# Reading a minibinder's interface with a secretion chaperone

The target was a type III secretion system chaperone from Pseudomonadota, possibly just one domain of it, and the binder was a 67-residue miniprotein. All structures and binding effects described here were computed, not measured.

Target sequence: MDVHTLISLFGERSGVPLALSDAGTLALQFADGVVLNLENAEQDGALHLYVVVGEDPHEDDARLLAYSAMLQANVFCHETAGGTLGLDDSTGDLMLTRRIDLAVADVEYLSEAIEMLVAAAGQWKTRLSAPMEAEDSVPMRAIEPSEQSQFSLRA

Starting binder: RLPRFDVRIYDEDDQFFVEVESNDGKYGSMDIEYIDDDDDDDDNDVIIVRLYDEDGNEIHQAVKILN

Here is the predicted structure of the unmutated complex.
């Protein structure tokens, strides 16, 4: 699908007027503070989604812990919502990225991809901002209600 | 490679503030639009920030969903 049509349909579904800039970029700031970035790569048949989930740690042992968790999660896209965790070395940003194939994507596909990526990114922002501890178990707390409905834009 | 902009939109005391940081790019001007659609329970109000270069081309758009 044409990328501009896809973004327009997603905006219409979500009740929010959305368009890429002339340079092919869009940022969506959700109420919970997660910022989803969209970047046009139509020349490669793609729309890139990404969320900055943290900063590259300064201390070597903290870097090792963060990178080990990210690398482990990338194996079979475990807990990455079909995306990839990485480092943008030029900025020091830790990022969760996902490529959307424009040849097969429709608005329902994009909507689900965004919902899942934003949810995973929120969890990674928390995980990467907290000190990593080598506990095998965390005391069980009441299971939190599903907050995934709060990541969706209203239609 | 496109320049990236970090646009932060936040509210304090019934006012909205916009901060722009860029890794590699500059912008010439900014436009801010508030869209208030209170007719339906399910609609969100939004703030749209558009960045333009010195030639008037739109180089970035950031949207904050309110609620």
């Amino acid at each position: 699908m044409d990328v501009h049509t896809l973004i327009s349909l997603f905006g219409e579904r979500s009740g929010v007027p959305l368009a890429l800039s002339d340079a092919g970029t869009l940022a969506l700031q959700f109420a919970d503070g997660v910022v989803l970035n969209l970047e046009n790569a139509e020349q490669d048949g793609a729309l890139h989604l990404y969320v900055v989930v943290g900063e590259d740690p300064h201390e070597d042992d903290a870097r090792l812990l963060a990178y080990s968790a990210m690398l482990q999660a990338n194996v079979f896209c475990h807990e990455t919502a079909g995306g990839t965790l990485g480092l943008d070395d030029s900025t020091g940003d830790l990022m969760l990225t996902r490529r959307i194939d424009l040849a097969v994507a429709d608005v329902e596909y994009l909507s689900e991809a965004i919902e899942m990526l934003v949810a995973a990114a929120g969890q990674w922002k928390t995980r990467l901002s907290a000190p990593m501890e080598a506990e095998d178990s965390v005391p069980m707390r009441a299971i939190e209600p599903s907050e995934q409905s709060q990541f969706s834009l209203r239609a | 490679r496109l320049p990236r902009f970090d646009v932060r939109i936040y509210d304090e005391d019934d006012q909205f503030f916009v901060e722009v940081e860029s890794n590699d790019g500059k912008y010439g001007s900014m436009d801010i639009e508030y869209i208030d659609d209170d007719d339906d329970d399910d609609d969100n109000d939004v703030i749209i920030v558009r960045l333009y270069d010195e030639d008037g081309n739109e180089i970035h758009q950031a949207v904050k969903i309110l609620n």

The binder's fifth strand lay alongside the target strand running from Thr25 to Phe30. Binder residues Gln61, Val63 and Ile65 paired backbones with the target's Ala27 and Gln29, while their side chains met its Leu18, Leu26, Leu28 and Phe30. Just before that strand, binder Glu58 held the target loop around Asp22. Elsewhere, binder Val46 rested on the target's Val16 and Pro17, and binder Arg1 and Arg4 formed salt bridges with its Asp88.

Each candidate carried mutations to the incumbent, the best binder up to that point.

## Candidate 1

Ile48 to Lys, Glu58 to Lys and Lys64 to Phe left a far weaker predicted binder, with no reliable placement on the target. Ile48, in the fourth strand, had grazed the target's Pro17, Glu58 had gripped its Ser21 to Ala23 loop, and Lys64 had leaned on its Gln29. Lysine might seem a natural partner for the target's Asp22, but any benefit was hidden in this combination, and no single mutation could be blamed.

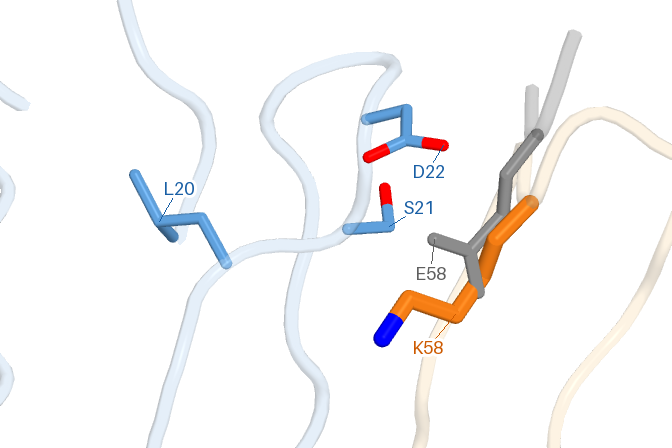
Glu58 to Lys by the target's Leu20, Ser21 and Asp22, with the old side chain gray, the new one orange and target residues blue. Dashes in these pictures mark polar contacts in a single prediction; the description keeps to bonds found in a majority of the models.

## Candidate 2

With Asp41 to Glu, Ile59 to Arg and Gln61 to Asn introduced, predicted affinity held steady, and the incumbent stayed. Loop position 41 made no lasting contact either way. In the fifth strand, Arg59 added a backbone hydrogen bond to the target's Ser21. Asn61 kept the pairing with target Ala27 but traded packing against Leu26 for a hydrogen bond to Ala19's backbone. The extra polar contacts brought no net gain.

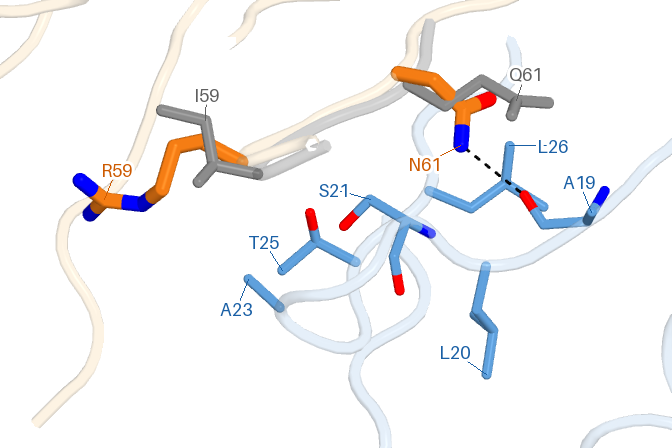
Gln61 to Asn and Ile59 to Arg near the target's Ala19, Ser21, Thr25 and Leu26.

## Candidate 3

Against the target, Leu2 to Val, Arg4 to Phe and Asp42 to Ser made for a worse binder in the prediction. All lay in loops, and the pose shifted. Val2 reached the target's Thr25 as well as Glu39, while position 42 remained unengaged. Phe4 still touched target Tyr50 but, being uncharged, gave up the salt bridge to Asp88. That loss was a plausible cause, though it was not tested alone.

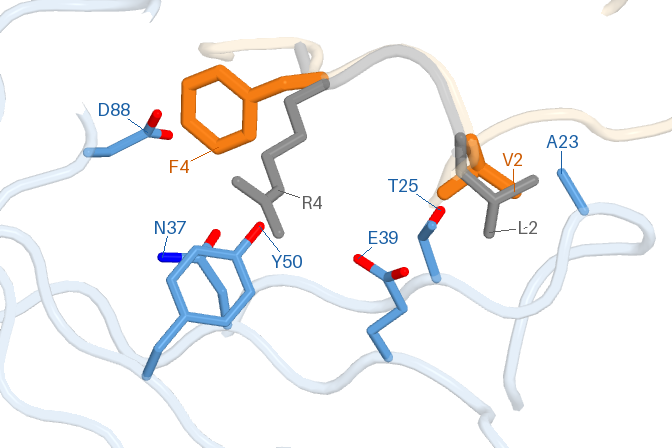
Arg4 to Phe and Leu2 to Val near the target's Thr25, Glu39, Tyr50 and Asp88.

## Candidate 4

The binder with Asn44 to Tyr, Ile59 to Leu and His60 to Gln was predicted to match the incumbent, and was not kept. Asn44 had only brushed the target's Ser14 and Gly15, whereas Tyr44 bonded backbone to backbone with Gly15 and lay against Val16. Leu59 and Gln60 preserved the hydrogen bonds to target Thr25, suggesting some tolerance in this part of the strand.

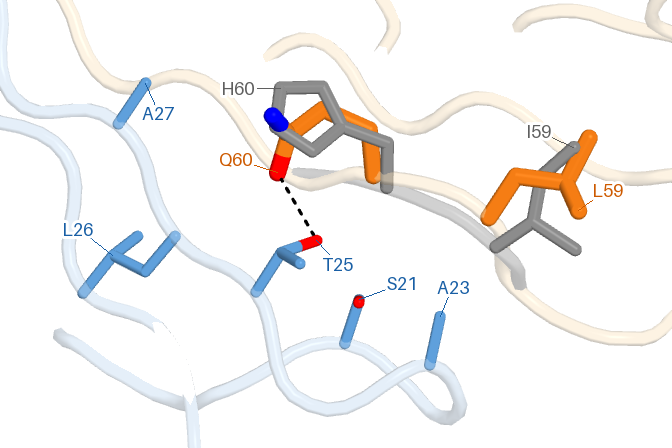
His60 to Gln and Ile59 to Leu near the target's Thr25, Leu26 and Ala27, with the old binder laid onto the new pose.

## Candidate 5

Glu58 to Leu left the binder much weaker by prediction, and no dependable pose emerged. Glutamate had nestled against the target's Ser21 and Asp22, with backbone hydrogen bonds to Asp22 and Ala23. Leucine removed the apparent repulsion from Asp22, but a greasy side chain may have suited this polar loop poorly or disturbed the binder's local shape.

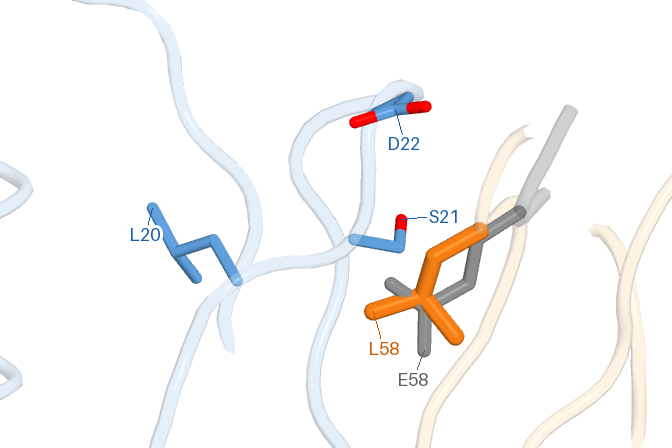
Glu58 to Leu beside the target's Leu20, Ser21 and Asp22.

## Candidate 6

With Ile9 to Leu introduced, computed affinity fell. This first-strand position kept its backbone hydrogen bond to the target's Gln29, but the pose moved: binder Arg4 gained contacts with target Thr91 and Asp93, while binder Arg1 lost its bond to target Ser90. These exchanges did not clearly explain the decline. Isoleucine branches next to the backbone and favors strands, so it may have supported the fold better.

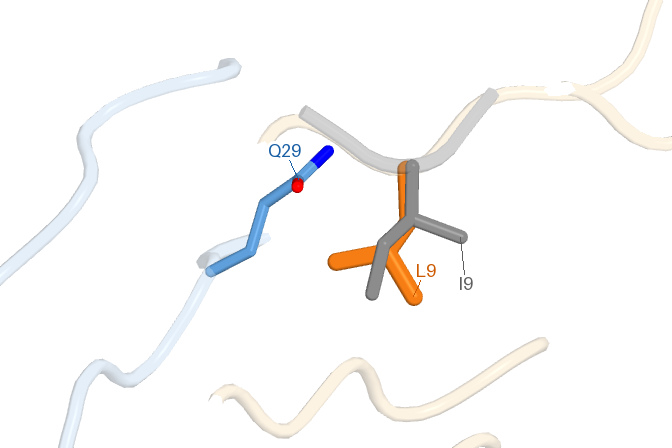
Ile9 to Leu near the target's Gln29, with the old binder laid onto the new pose.

## Candidate 7

Val7 to Pro made for a far worse predicted binder, one that could not be placed with confidence. Valine had made only glancing contact with the target's Gln29, so the damage was probably structural. Proline lacks a backbone amide hydrogen and could have disrupted the first strand.

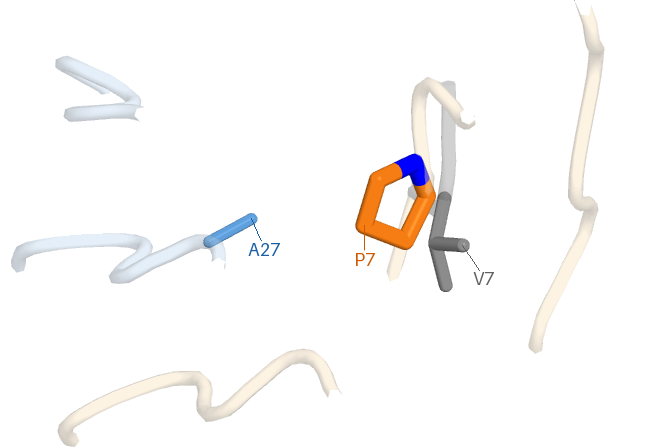
Val7 to Pro near the target's Ala27, with the variant laid onto the earlier design's pose.

## Candidate 8

The binder with Ile9 to His was predicted to underperform the incumbent badly. Isoleucine's backbone had bonded to the target's Gln29, but with histidine no convincing complex formed. Taken with the milder loss for leucine, this suggested that the first strand needed both isoleucine's hydrophobicity and its shape.

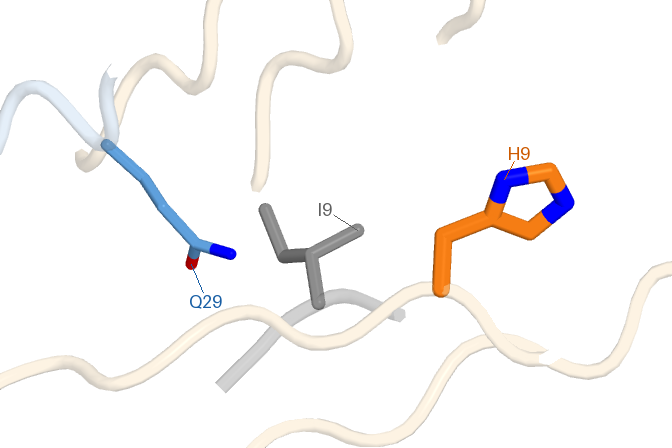
Ile9 to His near the target's Gln29, with the variant laid onto the earlier design's pose.

## Candidate 9

Asp43 to Asn left an equally good binder, as modelled, and the starting design remained the incumbent. Neither residue made persistent contact with the target, so removing a charge from this acidic binder loop apparently mattered little.

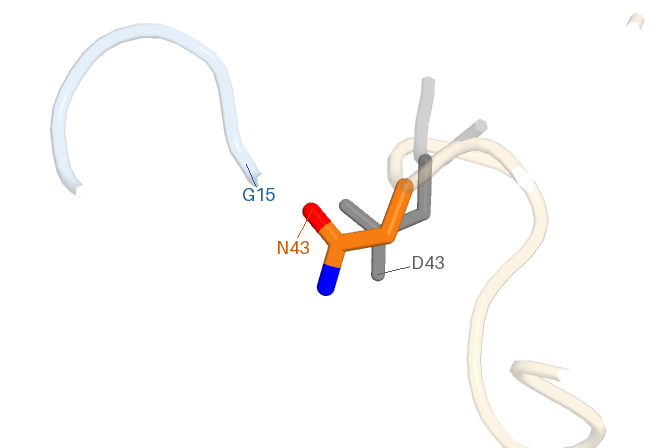
Asp43 to Asn near the target's Gly15.

## Candidate 10

With Asn44 to Lys introduced, predicted affinity rose, and this candidate became the incumbent. The pose shifted, and a marginal loop contact became a backbone hydrogen bond with the target's Gly15, plus packing against Gly15 and Val16. Tyrosine had made similar contacts in candidate 4 without a net gain, albeit alongside other mutations, so these may not have been the whole explanation. Lysine's charge might also have helped an acidic loop approach an acidic target.

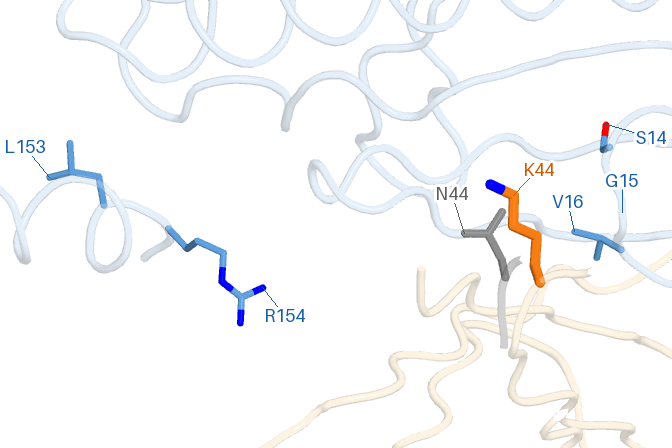
Asn44 to Lys by the target's Ser14, Gly15, Val16, Leu153 and Arg154.

## Candidate 11

Against the target, His60 to Gln, Ala62 to Ile and Lys64 to Asn made for a much poorer predicted binder, with no trustworthy pose. These fifth-strand positions had respectively bonded to the target's Thr25, skimmed Ala27 and rested against Gln29. Gln60 had been tolerated in candidate 4, so suspicion fell on the added bulk at 62 or the shorter side chain at 64.

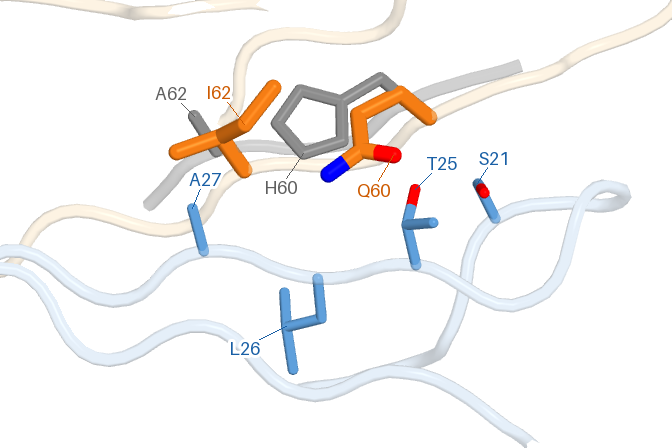
His60 to Gln and Ala62 to Ile near the target's Thr25, Leu26 and Ala27, with the variant laid onto the earlier design's pose.

## Candidate 12

The binder with Lys64 to Leu fell short of the incumbent in the prediction. Leucine still touched the target's Gln29, but the pose changed. Binder Arg4 gained a salt bridge to target Glu39, while binder Lys44 lost its packing against target Gly15 and binder Gln61 its bond to target Ala19. Lysine's length or charged tip may have helped position the strand.

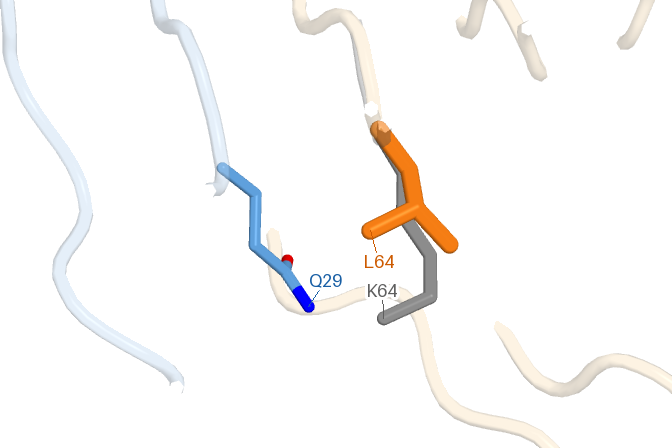
Lys64 to Leu beside the target's Gln29.

## Candidate 13

Gln61 to Ile left a stronger predicted binder, which took over as incumbent. Glutamine's hydrogen bond to the target's Ala19 disappeared, but isoleucine kept the Ala27 pairing and fitted against Ser21 as well as Leu26. As the pose adjusted, binder Ile59 bonded to target Ser21, and binder Asn23 engaged target Ser90 and Thr91. A hydrophobic, strand-favoring residue plausibly suited the surface by Leu26 better than either glutamine or asparagine.

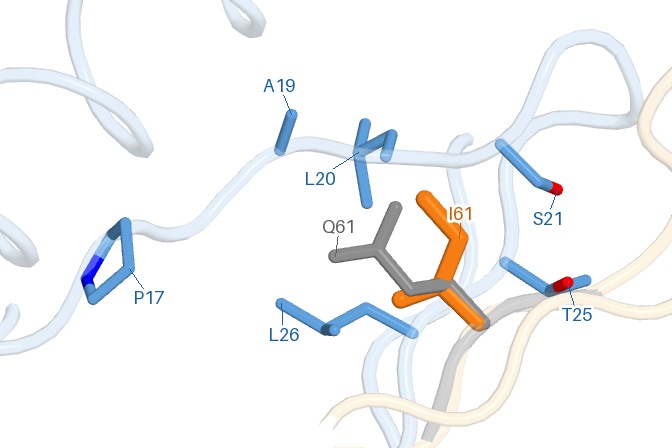
Gln61 to Ile among the target's Ala19, Leu20, Ser21 and Leu26.

## Candidate 14

With Leu2 to Pro, Met30 to Ala and Ile59 to Val introduced, modelled affinity stayed about level, and the incumbent stood. Pro2 added the target's Thr25 to the existing Glu39 contact, and Ala30, in the third strand, newly touched target Phe151. Val59 kept its backbone bond to target Thr25 but lost the one to Ser21. Small gains and losses may have cancelled.

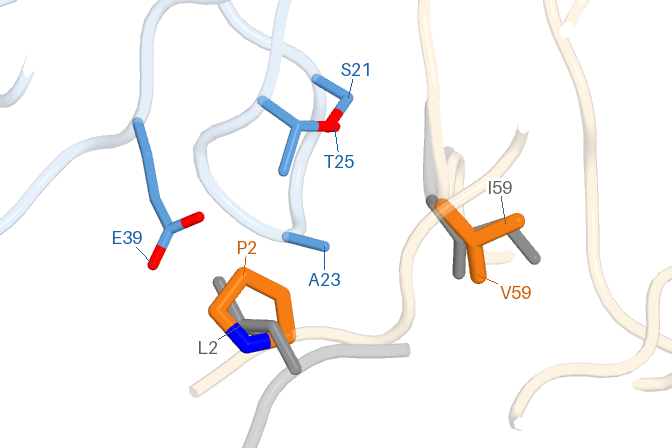
Ile59 to Val and Leu2 to Pro near the target's Ser21, Thr25 and Glu39, with the old binder laid onto the new pose.

## Candidate 15

Lys64 to Asn made for a far worse binder by prediction. Contact with the target's Gln29 survived, but the pose shifted and binder Lys44 lost its hold on target Gly15 and Val16. Asparagine is short and a poor strand former, which could explain why it cost more than leucine. It may also have accounted for much of candidate 11's decline.

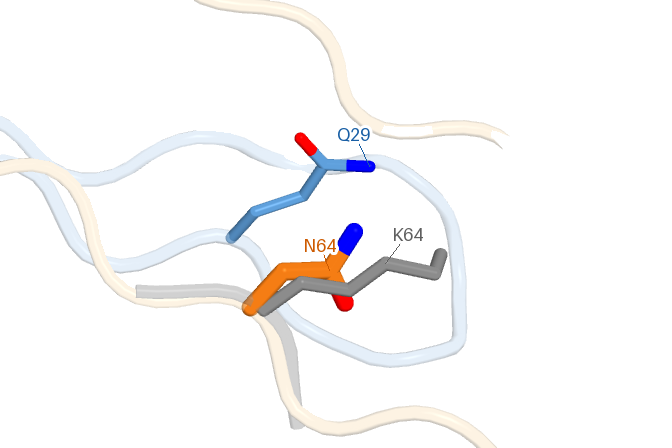
Lys64 to Asn beside the target's Gln29, with the old binder laid onto the new pose.

## Candidate 16

The binder with His60 to Asp was predicted to trail the incumbent. Aspartate still hydrogen-bonded to the target's Thr25 but lacked histidine's contact with Leu26, and farther away binder Arg4 lost its salt bridge to target Asp88. Since neutral glutamine had been tolerated in candidate 4, aspartate's charge or short reach was the likely problem.

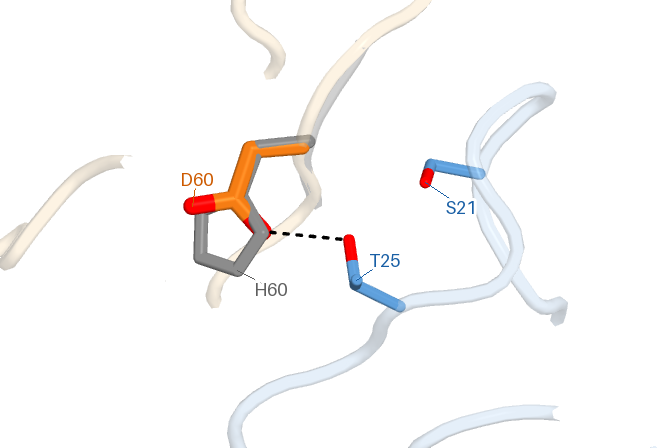
His60 to Asp near the target's Ser21 and Thr25, with the old binder laid onto the new pose.

## Candidate 17

Asp43 to Asn, Lys44 to Arg and Val46 to Pro left a weaker predicted binder. Positions 43 and 44 let go of the target's Gly15 and Val16, while Pro46, in the fourth strand, kept Val16 but lost Pro17. Asn43 had been harmless earlier, so either proline distorted the strand and its adjoining loop or arginine substituted poorly for lysine. The candidate could not separate these possibilities.

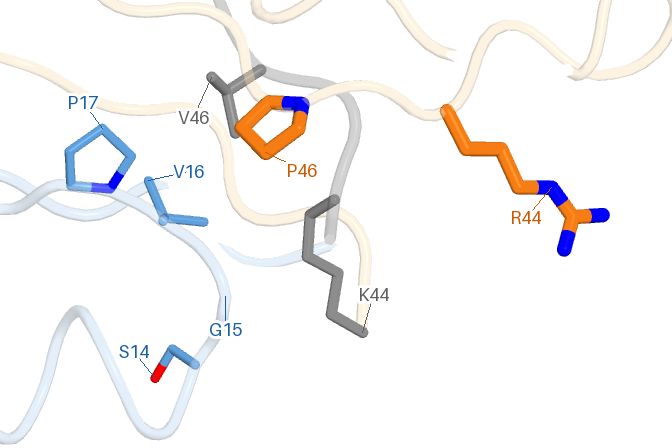
Val46 to Pro and Lys44 to Arg near the target's Gly15, Val16 and Pro17.

## Candidate 18

With Leu2 to Pro, Asp42 to Ser and Asp43 to Gln introduced, predicted affinity rose, and all three were kept. Pro2 again met the target's Thr25 and Glu39. Ser42 only grazed target Gly15, but Gln43 settled against it where aspartate had hardly reached. Shedding negative charge may have eased the loop's approach. Still, Pro2 and Ser42 had each appeared in candidates that did not improve, and no mutation here could take sole credit.

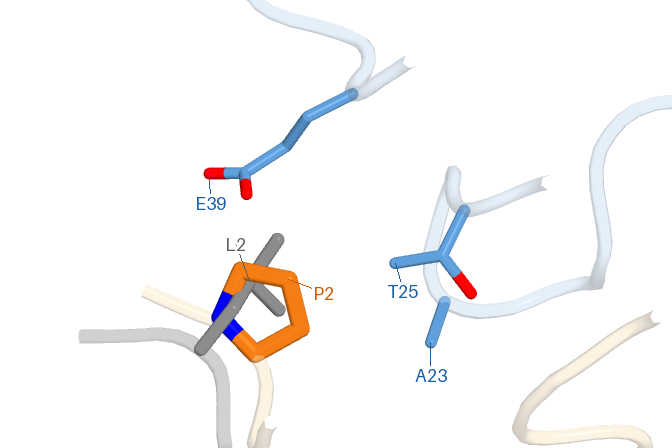
Leu2 to Pro by the target's Ala23, Thr25 and Glu39.

## The resulting design

Candidate 18 was the best overall, with a confidently modelled interface and far better predicted binding than the start. It carried Leu2 to Pro, Asp42 to Ser, Asp43 to Gln, Asn44 to Lys and Gln61 to Ile.

Final binder: RPPRFDVRIYDEDDQFFVEVESNDGKYGSMDIEYIDDDDDDSQKDVIIVRLYDEDGNEIHIAVKILN

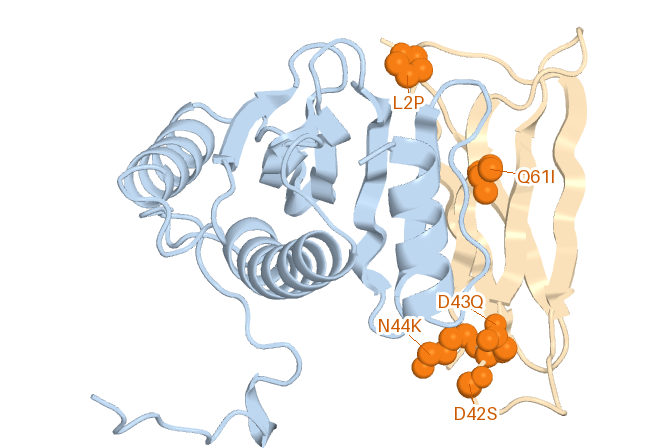
The whole final complex, with the target pale blue, the binder pale orange and side chains that differ from the start as orange spheres.

## What this target wants

The predictions favored a binder strand paired with the target's Ala27 and Gln29, with hydrophobic side chains at binder positions 61, 63 and 65 covering the target's Val16, Leu18, Leu26, Leu28 and Phe30. Of these, only Ile61 was tested against alternatives. Binder Glu58 and Lys64 were best retained, position 60 suited histidine or glutamine, and position 59, bonding through its backbone, appeared tolerant.

Around that strand, the models favored Lys44 in a less acidic binder loop against the target's Gly15 and Val16, isoleucine at binder position 9 and, more tentatively, Arg4 facing the target's Asp88 and Asp93. They disfavored proline within the binder's strands, leucine at 58, aspartate at 60, and leucine or asparagine at 64.